The binder, an antibody Fv, covers a patch of loops and strands on a thioredoxin-like fold domain-containing protein from Salipaludibacillus. The surface mixes aromatic rings, aliphatic side chains and polar groups.

Target: MDVKIYINSTINSKLFEKRVSDVMDQLGLQAEFISVDHSKASSQHPFYTPALYIDGNLISSGKVLSKEEILKCFL

Starting design: VH: QVQLVQSGAEVKKPGASVKVSCKASGYTFTNNNLHWVRQAPGQGLEWMGETFLVPDLTTYNEKFKGKATMTRDTSTSTAYMELSSLRSEDTAVYYCTIPQEMVFSKVYWGQGTLVTVSS VL: DIVMTQTPLSLSVTPGQPASISCRSSQSLLDDDEYDDLEWYLQKPGQSPKLLIYKEPNRASGVPDRFSGSGSGTDFTLKISRVEAEDVGVYYCFQRFLDKRTFGQGTKLEIK

Predicted complex (target, then binder):
Amino acid sequence: MDVKIYINSTINSKLFEKRVSDVMDQLGLQAEFISVDHSKASSQHPFYTPALYIDGNLISSGKVLSKEEILKCFL
Amino acid sequence: QVQLVQSGAEVKKPGASVKVSCKASGYTFTNNNLHWVRQAPGQGLEWMGETFLVPDLTTYNEKFKGKATMTRDTSTSTAYMELSSLRSEDTAVYYCTIPQEMVFSKVYWGQGTLVTVSS
Amino acid sequence: DIVMTQTPLSLSVTPGQPASISCRSSQSLLDDDEYDDLEWYLQKPGQSPKLLIYKEPNRASGVPDRFSGSGSGTDFTLKISRVEAEDVGVYYCFQRFLDKRTFGQGTKLEIK
């Protein structure tokens, strides 16, 4: 299972990173946290952060999901 | 080739329900969230909500909570938007759309579905 | 709820001249960085809307460079450096900040 989180340095991204980390610890899973620099408009980065990808599928973007919502993405 | 194809126009009476479909390619459907937007005749665009690959994440504009129900069928790569208790104010073109998420990802808009509510 | 207010609501432009459309949000669209969760769309007569600008000021693929977005926080501007006949339609700003999405009321551009 490939879990990727795209974040920047904003308060919303930090909150989402914390929530995802907590859910990953609860499930015994690992996530890759990728810093995004929107000034470069890279083909490798989503534009709307925070963003959650699971196995290459976009789950959410530009939203700060609750822990409950994040947990549902893995059930 | 990759596109959003919506169901045809509907004429309904007040109080009825309507279900609009939006069919996408399997890759587009499974890799993207899908939004619904309406446009009343001669008026602007109004965001209604978005569906997710995880159905419990579906998010509605407060104006349409209890009015609209948005669902997905992954086996047919089809999204649905159902409107209940139709009123004349619900006369509009309804669009499904997949917005830009990455530099080279494509934006898709359905062709629109006209729903006319008249007595 | 974030309200998006566009000005002007209609605009008549001589071909080859510049055009400018303003969009104002009721609250900042910044999340402590320098980039705004704001998009611009054009709906040509009889067509579905098309994306022009995303994650302001990025230009969508295939959009001519005469279209540019600028602004930050609450005040945004779409500029067309030289209006062409094909630019006729209604322009919408659209915010994707937080969980809710909001369109502006639209700006109709016509050729004079």
């Amino acid at each position: 299972m490939d879990v990727k989180i795209y974040i920047n340095s904003t308060i919303n991204s930090k909150l989402f990173e914390k929530r995802v980390s907590d859910v990953m610890d609860q499930l015994g899973l690992q996530a890759e946290f990728i810093s995004v620099d929107h000034s470069k408009a890279s083909s490798q980065h989503p534009f709307y952060t925070p963003a959650l990808y699971i196995d290459g599928n976009l789950i959410s973007s530009g939203k700060v999901l609750s822990k409950e919502e994040i947990l549902k993405c893995f059930l | 080739q990759v596109q959003l194809v919506q169901s045809g126009a509907e004429v309904k009476k007040p109080g009825a329900s309507v279900k609009v479909s939006c069919k996408a390619s399997g890759y587009t459907f499974t890799n993207n969230n899908l939004h619904w937007v309406r446009q009343a005749p001669g008026q602007g665009l109004e965001w209604m909500g978005e569906t997710f690959l995880v159905p419990d994440l579906t998010t509605y504009n407060e104006k349409f909570k209890g009015k609209a129900t948005m669902t997905r069928d992954t086996s047919t790569s089809t999204a649905y938007m159902e409107l209940s208790s139709l009123r004349s104010e619900d006369t509009a073109v309804y669009y499904c759309t997949i917005p830009q998420e990455m530099v080279f990802s494509k934006v898709y808009w359905g062709q629109g579905t006209l729903v006319t509510v008249s007595s | 709820d974030i309200v998006m207010t566009q000005t002007p609501l209609s605009l008549s432009v001589t071909p080859g001249q510049p055009a400018s459309i303003s969009c104002r949000s009721s609250q900042s669209l910044l999340d402590d960085d320098e980039y705004d969760d704001l998009e611009w769309y054009l709906q040509k007569p009889g067509q579905s809307p098309k994306l022009l600008i995303y994650k302001e000021p990025n230009r969508a693929s295939g959009v001519p460079d005469r279209f540019s977005g600028s602004g930050s926080g609450t005040d945004f501007t779409l500029k067309i450096s030289r209006v062409e006949a094909e630019d006729v339609g209604v322009y919408y700003c659209f915010q994707r900040f937080l969980d809710k999405r909001t369109f502006g009321q639209g700006t109709k551009l016509e050729i004079k």

Every structure and binding outcome here is predicted by computation, not measured. Numbering runs sequentially along each chain. Binder residues are marked VH or VL, and unmarked residues belong to the target. Each design is built on, and compared with, the best so far, called the template.

### Design 1: VH F52W/VL Y35H

Q: VH F52 rests against S60 and K63, and VL Y35 against H38. Would VH F52W/VL Y35H disrupt binding?

A: No, predicted binding looks undisturbed, and the template stays. Both new rings keep the old partners, which may explain the tolerance. VL H35 adds a hydrogen bond to the H38 backbone, while VH L53 leaves N57.

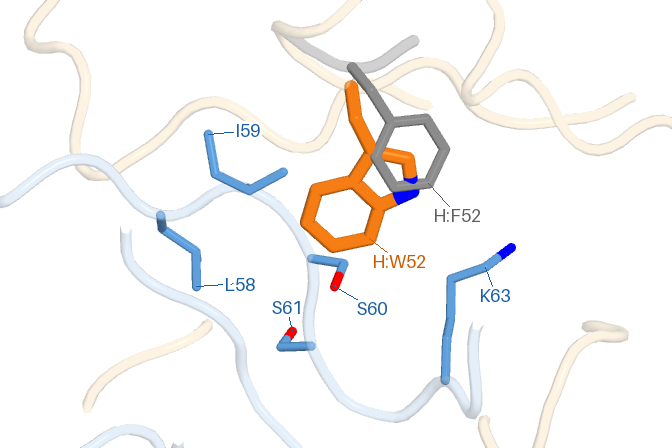
VH F52W beside target S60 and K63, with the old side chain gray, the new one orange and target residues blue. The close-ups each come from a single predicted structure, whose polar contacts are dashed; only those that persist from model to model count as bonds in the text.

### Design 2: VH E101M

Q: In CDR-H3, VH E101 pairs backbones with F47, touches L58 and hydrogen-bonds to S61. Does VH E101M improve binding?

A: No, predicted binding worsens. The variant cannot be placed reliably, but methionine plausibly fails to replace the carboxylate's bond to S61.

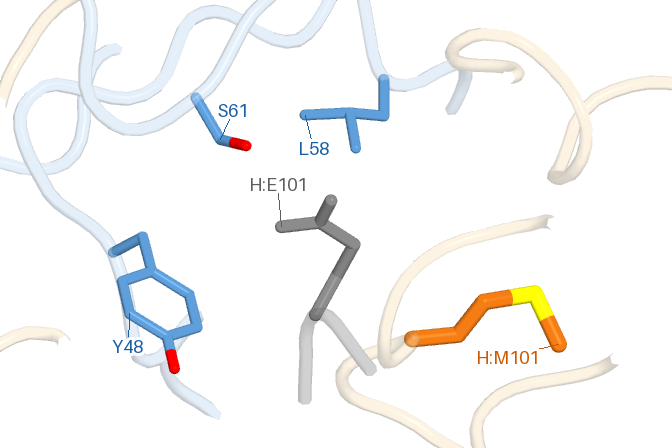
VH E101M, overlaid on the template's pose, near target Y48, L58 and S61.

### Design 3: VL D31E

Q: VL D31, in CDR-L1, only grazes T10. Does VL D31E help or harm?

A: It harms predicted binding. The side chain grows but keeps its charge, and no dependable structure emerges to explain the loss.

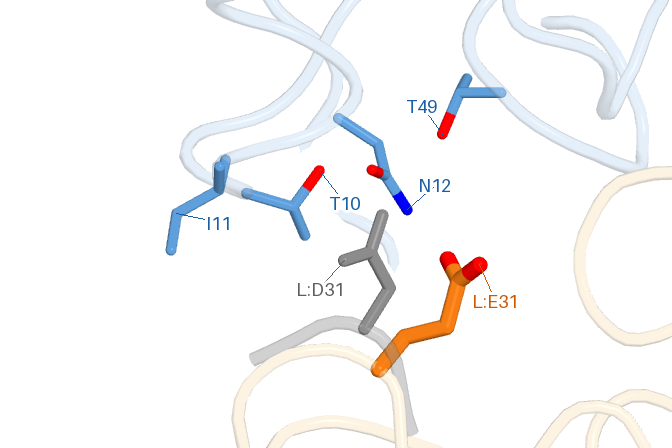
VL D31E near target T10, I11 and N12.

### Design 4: VH L57K/VL D33Q

Q: VH L57 lies against L65 and E69, while VL D33 has no lasting target contact. How does VH L57K/VL D33Q compare with the template?

A: It is predicted to bind more weakly, and its placement is uncertain. A charge beside nonpolar L65 may be unwelcome, though either substitution could be responsible.

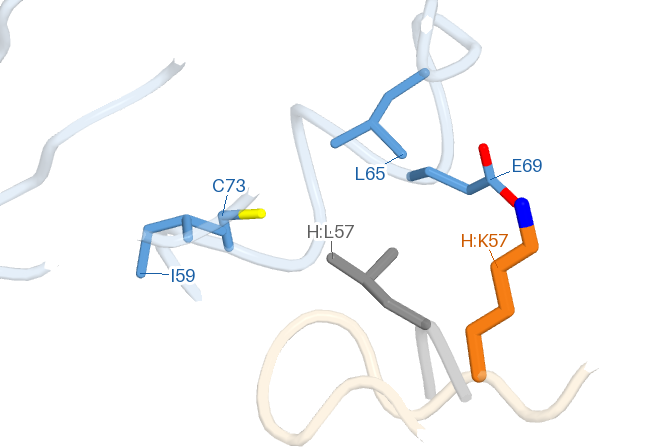
VH L57K near target L65 and E69.

### Design 5: VL Y54T

Q: The framework residue VL Y54 leans on F47. Is VL Y54T likely to strengthen binding?

A: No, it probably weakens it, according to the prediction. The new contacts are unresolved, but threonine seems too small to cover F47 as a ring does.

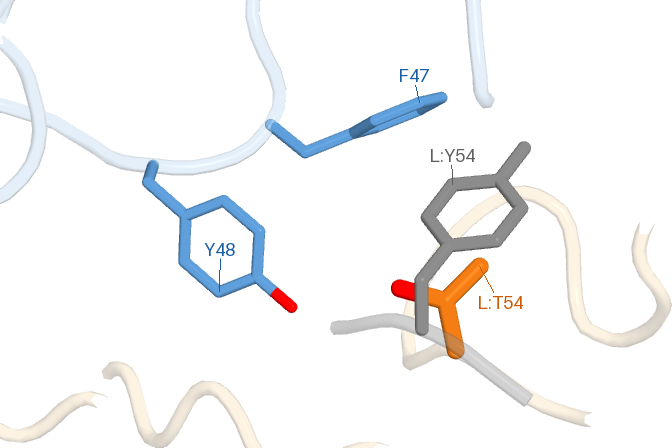
VL Y54T, overlaid on the template's pose, beside target F47 and Y48.

### Design 6: VH M102G

Q: VH M102 nestles against H45 and P46. Does VH M102G hold the target more tightly?

A: Seemingly not; its modelled grip loosens, and no clear binding arrangement emerges. Glycine removes the packing side chain and may make CDR-H3 floppier.

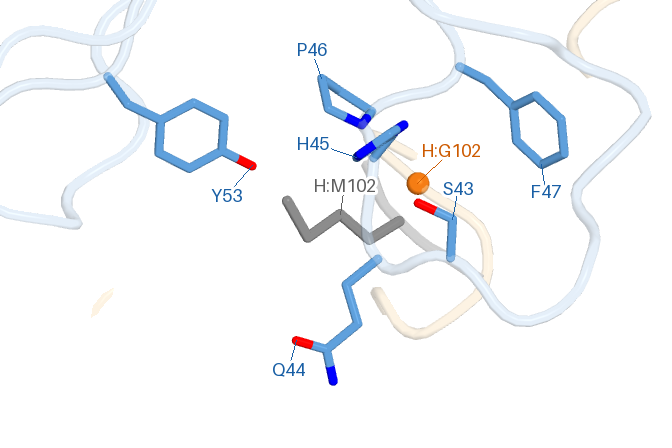
VH M102G beside target H45, P46 and F47.

### Design 7: VH P55S/VL D32N

Q: VH P55, in CDR-H2, makes no consistent contact, and VL D32 brushes T10. Would VH P55S/VL D32N disrupt binding?

A: No, it enhances predicted binding and becomes the template. VH S55 touches I59 and hydrogen-bonds to its backbone, while VL N32 has no steady partner. VH N31 gains N57 and the L58 backbone, and VH F52 gains L58. Meanwhile VH L53, VH V54 and VH D56 lose their packing on N57, C73 and K72, respectively. Closer engagement of the strand may explain the gain, but neither substitution is tested alone.

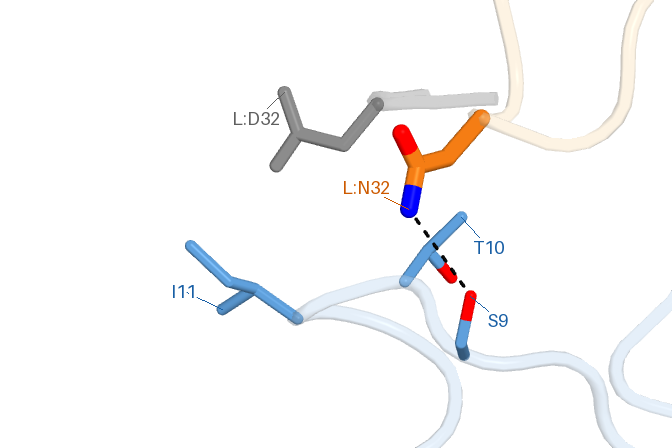
VL D32N near target S9, T10 and I11.

### Design 8: VH T30N/L57I

Q: VH T30 has no regular target partner, and VH L57 touches L65. Does VH T30N/L57I help or harm?

A: It helps in the prediction, and both substitutions join the template. VH I57 still touches L65 and VH N30 finds no partner, so the contacts leave the gain unexplained.

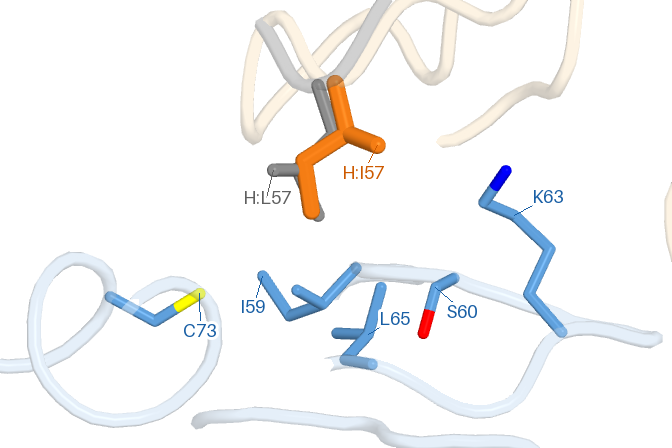
VH L57I near target I59, K63 and L65.

### Design 9: VH S55G/VL D99N

Q: VH S55 bonds to the I59 backbone, and VL D99 skims G62 and K63. How does VH S55G/VL D99N bind compared with the template?

A: More weakly, the model suggests. VH G55 hardly reaches I59, and contacts from VH N31 to N57 and VL N32 to T10 disappear. VL N99 meets K63 and bonds to the V64 backbone, and VH E50 gains a salt bridge to K63. Losing the serine's bond may outweigh these additions, though the substitutions' effects cannot be separated.

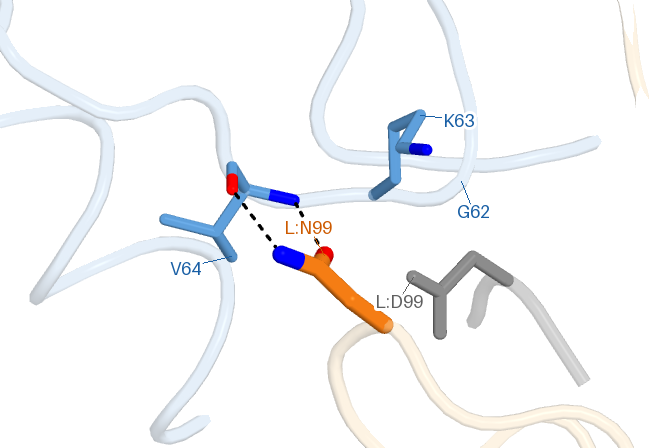
VL D99N beside target G62, K63 and V64.

### Design 10: VH F52Y

Q: VH F52 now spans L58 through S61, plus K63. Is VH F52Y likely to strengthen binding?

A: No, it is expected to weaken it. Tyrosine keeps those partners and adds hydrogen bonds to S61, while VH E50 forms a salt bridge with K63. Perhaps burying the hydroxyl costs more than its bonds repay.

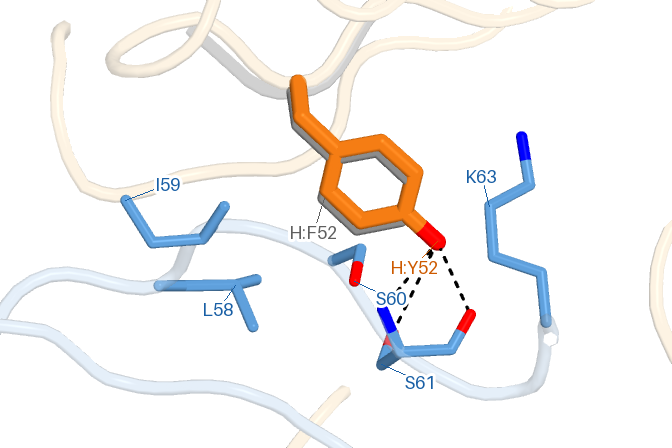
VH F52Y against target L58 through S61 and K63.

### Design 11: VH S105L

Q: VH S105, in CDR-H3, has no stable target contact. Does VH S105L hold on more tightly?

A: Seemingly yes, by prediction, and it becomes the template. Leucine settles against F47 and Y48, probably supplying nonpolar cover that serine cannot. VH E101 shifts its packing from L58 to Y48, and VL N32 leaves T10.

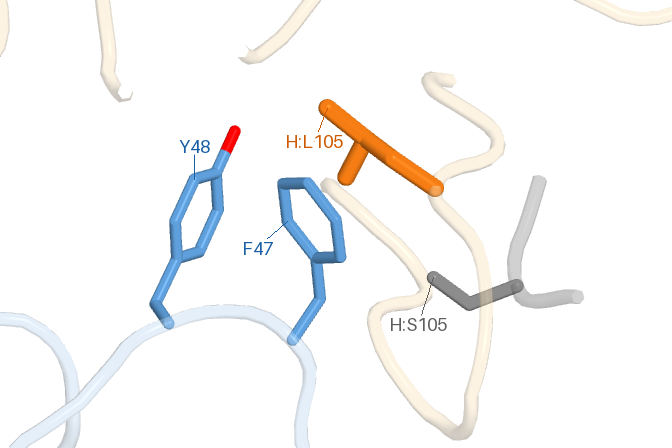
VH S105L beside target F47 and Y48, with the old binder overlaid on the new pose.

### Design 12: VL D31E/R96Y

Q: VL D31 now grazes I11, and VL R96, in CDR-L3, lies against Y48. Does VL D31E/R96Y tighten the hold?

A: Seemingly not; the computed grip loosens. VL E31 reaches T10 and VL Y96 still meets Y48, so the contacts offer little explanation. VL D31E fares badly alone and may contribute here.

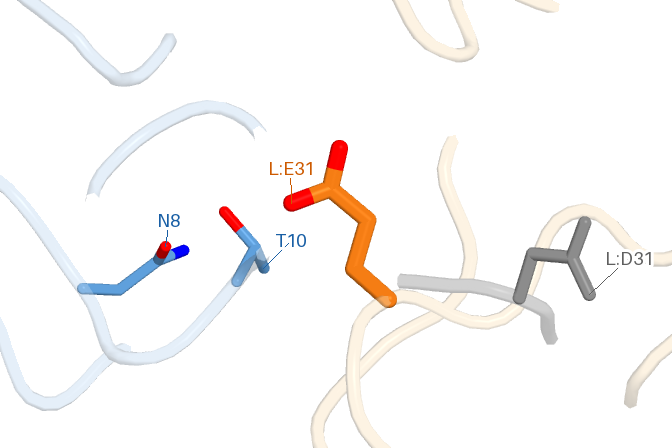
VL D31E near target N8 and T10, with the old binder overlaid on the new pose.

### Design 13: VL E34D

Q: VL E34, in CDR-L1, just reaches T10. Would VL E34D disrupt binding?

A: No, predicted binding is about the same, and the template stays. VL D34 hydrogen-bonds to N8 and rests on T10, while VH V103 picks up A41 and S43. These contacts apparently add little.

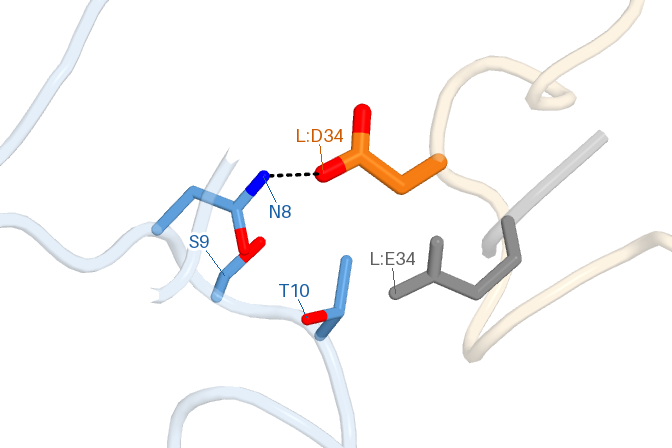
VL E34D near target N8 and T10, with the old binder overlaid on the new pose.

### Design 14: VH E101M/F104V

Q: VH E101 hydrogen-bonds to S61 and the backbones of F47 and Y48, while VH F104 brushes F47. Does VH E101M/F104V improve binding?

A: No, computed binding is worse. VH M101 touches the same residues without the hydrogen bonds, and VH V104 has no steady contact. K63 trades VH F52 for VH I57, and VL L98 meets N12. The lost bonds are the likely cause, consistent with design 2.

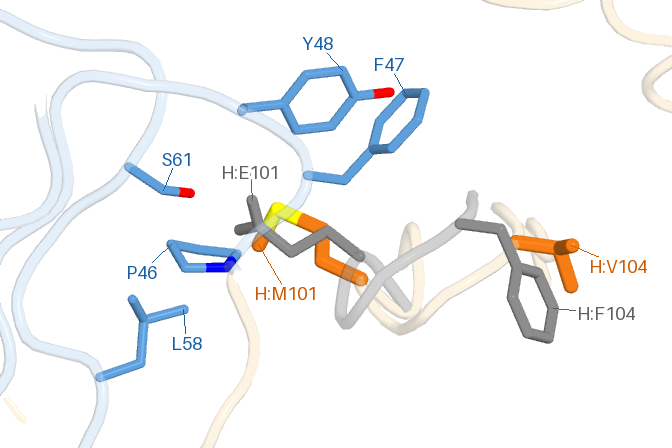
VH E101M/F104V near target F47, Y48 and S61.

### Design 15: VH F104V

Q: VH F104 makes only glancing contact with F47. Does VH F104V alone help or harm?

A: Neither, really, in the prediction, so the template stays. Valine lets go of F47, and VH V103 gains S42. The ring seems dispensable, which points to VH E101M as the problem in design 14.

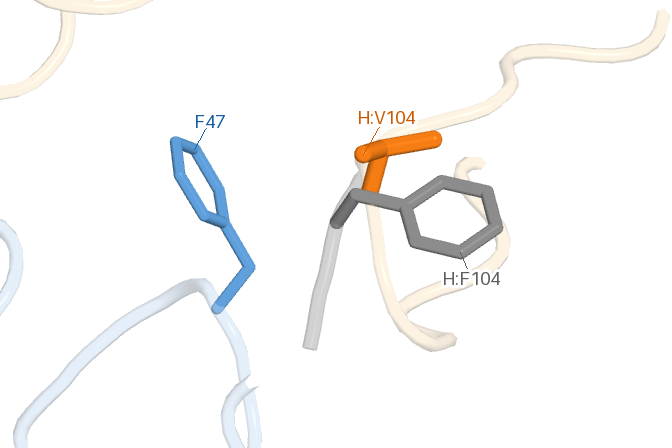
VH F104V near target F47.

### Design 16: VL E34D/R96Y

Q: VL E34 skims T10, and VL R96 rests on Y48. How does VL E34D/R96Y compare with the template?

A: It is modelled to bind more weakly. VL Y96 keeps Y48, but VL D34 sits near the like-charged target D37. VH E101 gains contacts with P46 and F47 while losing its S61 bond. Since VL E34D alone is neutral, VL R96Y is the likelier culprit; arginine's flat, positive tip may suit the Y48 ring better.

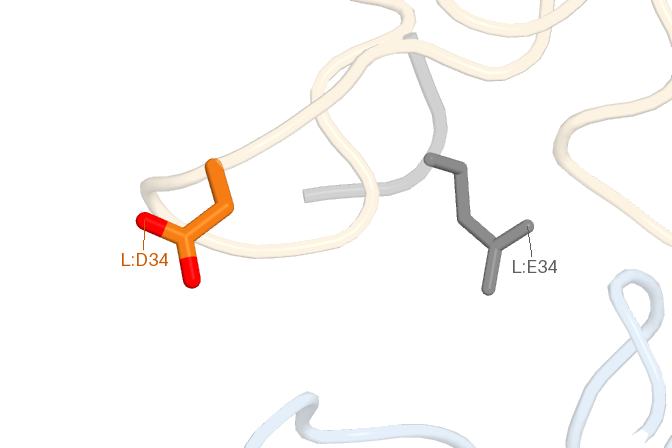
VL E34D, with the old binder overlaid on the new pose and no target residue close enough to draw.

### Design 17: VH S55L/L105V

Q: VH S55 bonds to the I59 backbone, and VH L105 covers F47 and Y48. Is VH S55L/L105V likely to strengthen binding?

A: No, predicted binding is far weaker. VH L55 touches I59 and C73 without the hydrogen bond, and VH V105 still reaches both rings. VH I57 loses L65, while VH V54 gains I59 and VL L98 gains N12. The missing bond and valine's shorter reach could both matter.

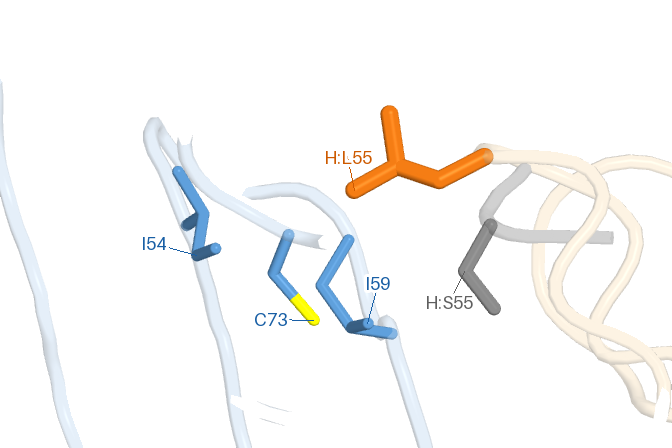
VH S55L near target I59 and C73.

### Design 18: VH F52W/VL D99E

Q: VH F52 covers L58 through S61 and K63, while VL D99 grazes K63 and V64. Does VH F52W/VL D99E hold on more tightly?

A: Seemingly not; its predicted grip loosens sharply. VH W52 loses K63, which forms a salt bridge with VL E99. Tryptophan is tolerated in design 1, so the cause may be VL D99E, the combination or the changed template.

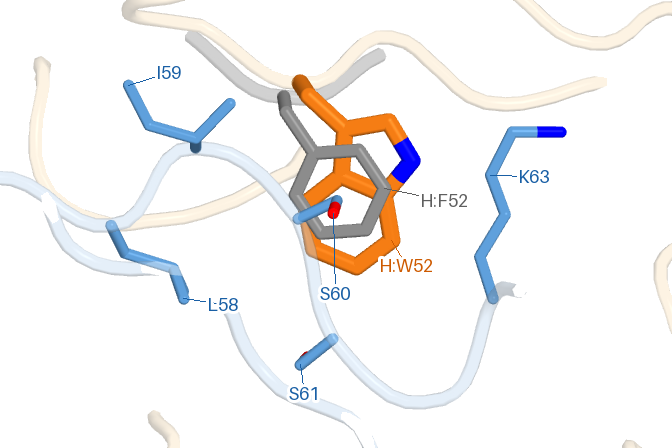
VH F52W near target L58 through S61 and K63.

### What this target wants

The best overall is design 11, predicted to bind far better than the start. It carries VH T30N/P55S/L57I/S105L and VL D32N, and its interface is modelled with moderate confidence.

Final design: VH: QVQLVQSGAEVKKPGASVKVSCKASGYTFNNNNLHWVRQAPGQGLEWMGETFLVSDITTYNEKFKGKATMTRDTSTSTAYMELSSLRSEDTAVYYCTIPQEMVFLKVYWGQGTLVTVSS VL: DIVMTQTPLSLSVTPGQPASISCRSSQSLLDNDEYDDLEWYLQKPGQSPKLLIYKEPNRASGVPDRFSGSGSGTDFTLKISRVEAEDVGVYYCFQRFLDKRTFGQGTKLEIK

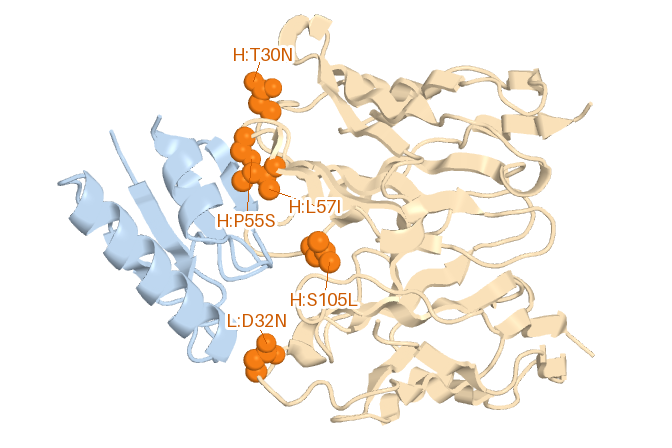
The final complex, with the target pale blue, the binder pale orange and side chains that differ from the start as orange spheres.

On the target loop from H45 to Y48, the predictions favor substantial packing side chains: methionine at VH 102, leucine at VH 105, tyrosine at VL 54 and probably arginine at VL 96. They also favor glutamate at VH 101, whose hydrogen bonds link this loop to S61.

Along the strand from L58 to S61, they favor phenylalanine over tyrosine at VH 52. A small hydrogen-bonding serine at VH 55 and a nonpolar isoleucine at VH 57, beside L65, also look favorable, though that evidence comes from paired substitutions.

The predictions argue against shrinking the loop's main packing partners, removing the hydrogen bonds at VH 55 or VH 101, lengthening VL D31 and, less certainly, replacing VL D99. VH 104 and VL 34 tolerate the single substitutions tried. An extra hydrogen bond or salt bridge is not enough reason to keep a change, since several designs gain one and still lose predicted binding.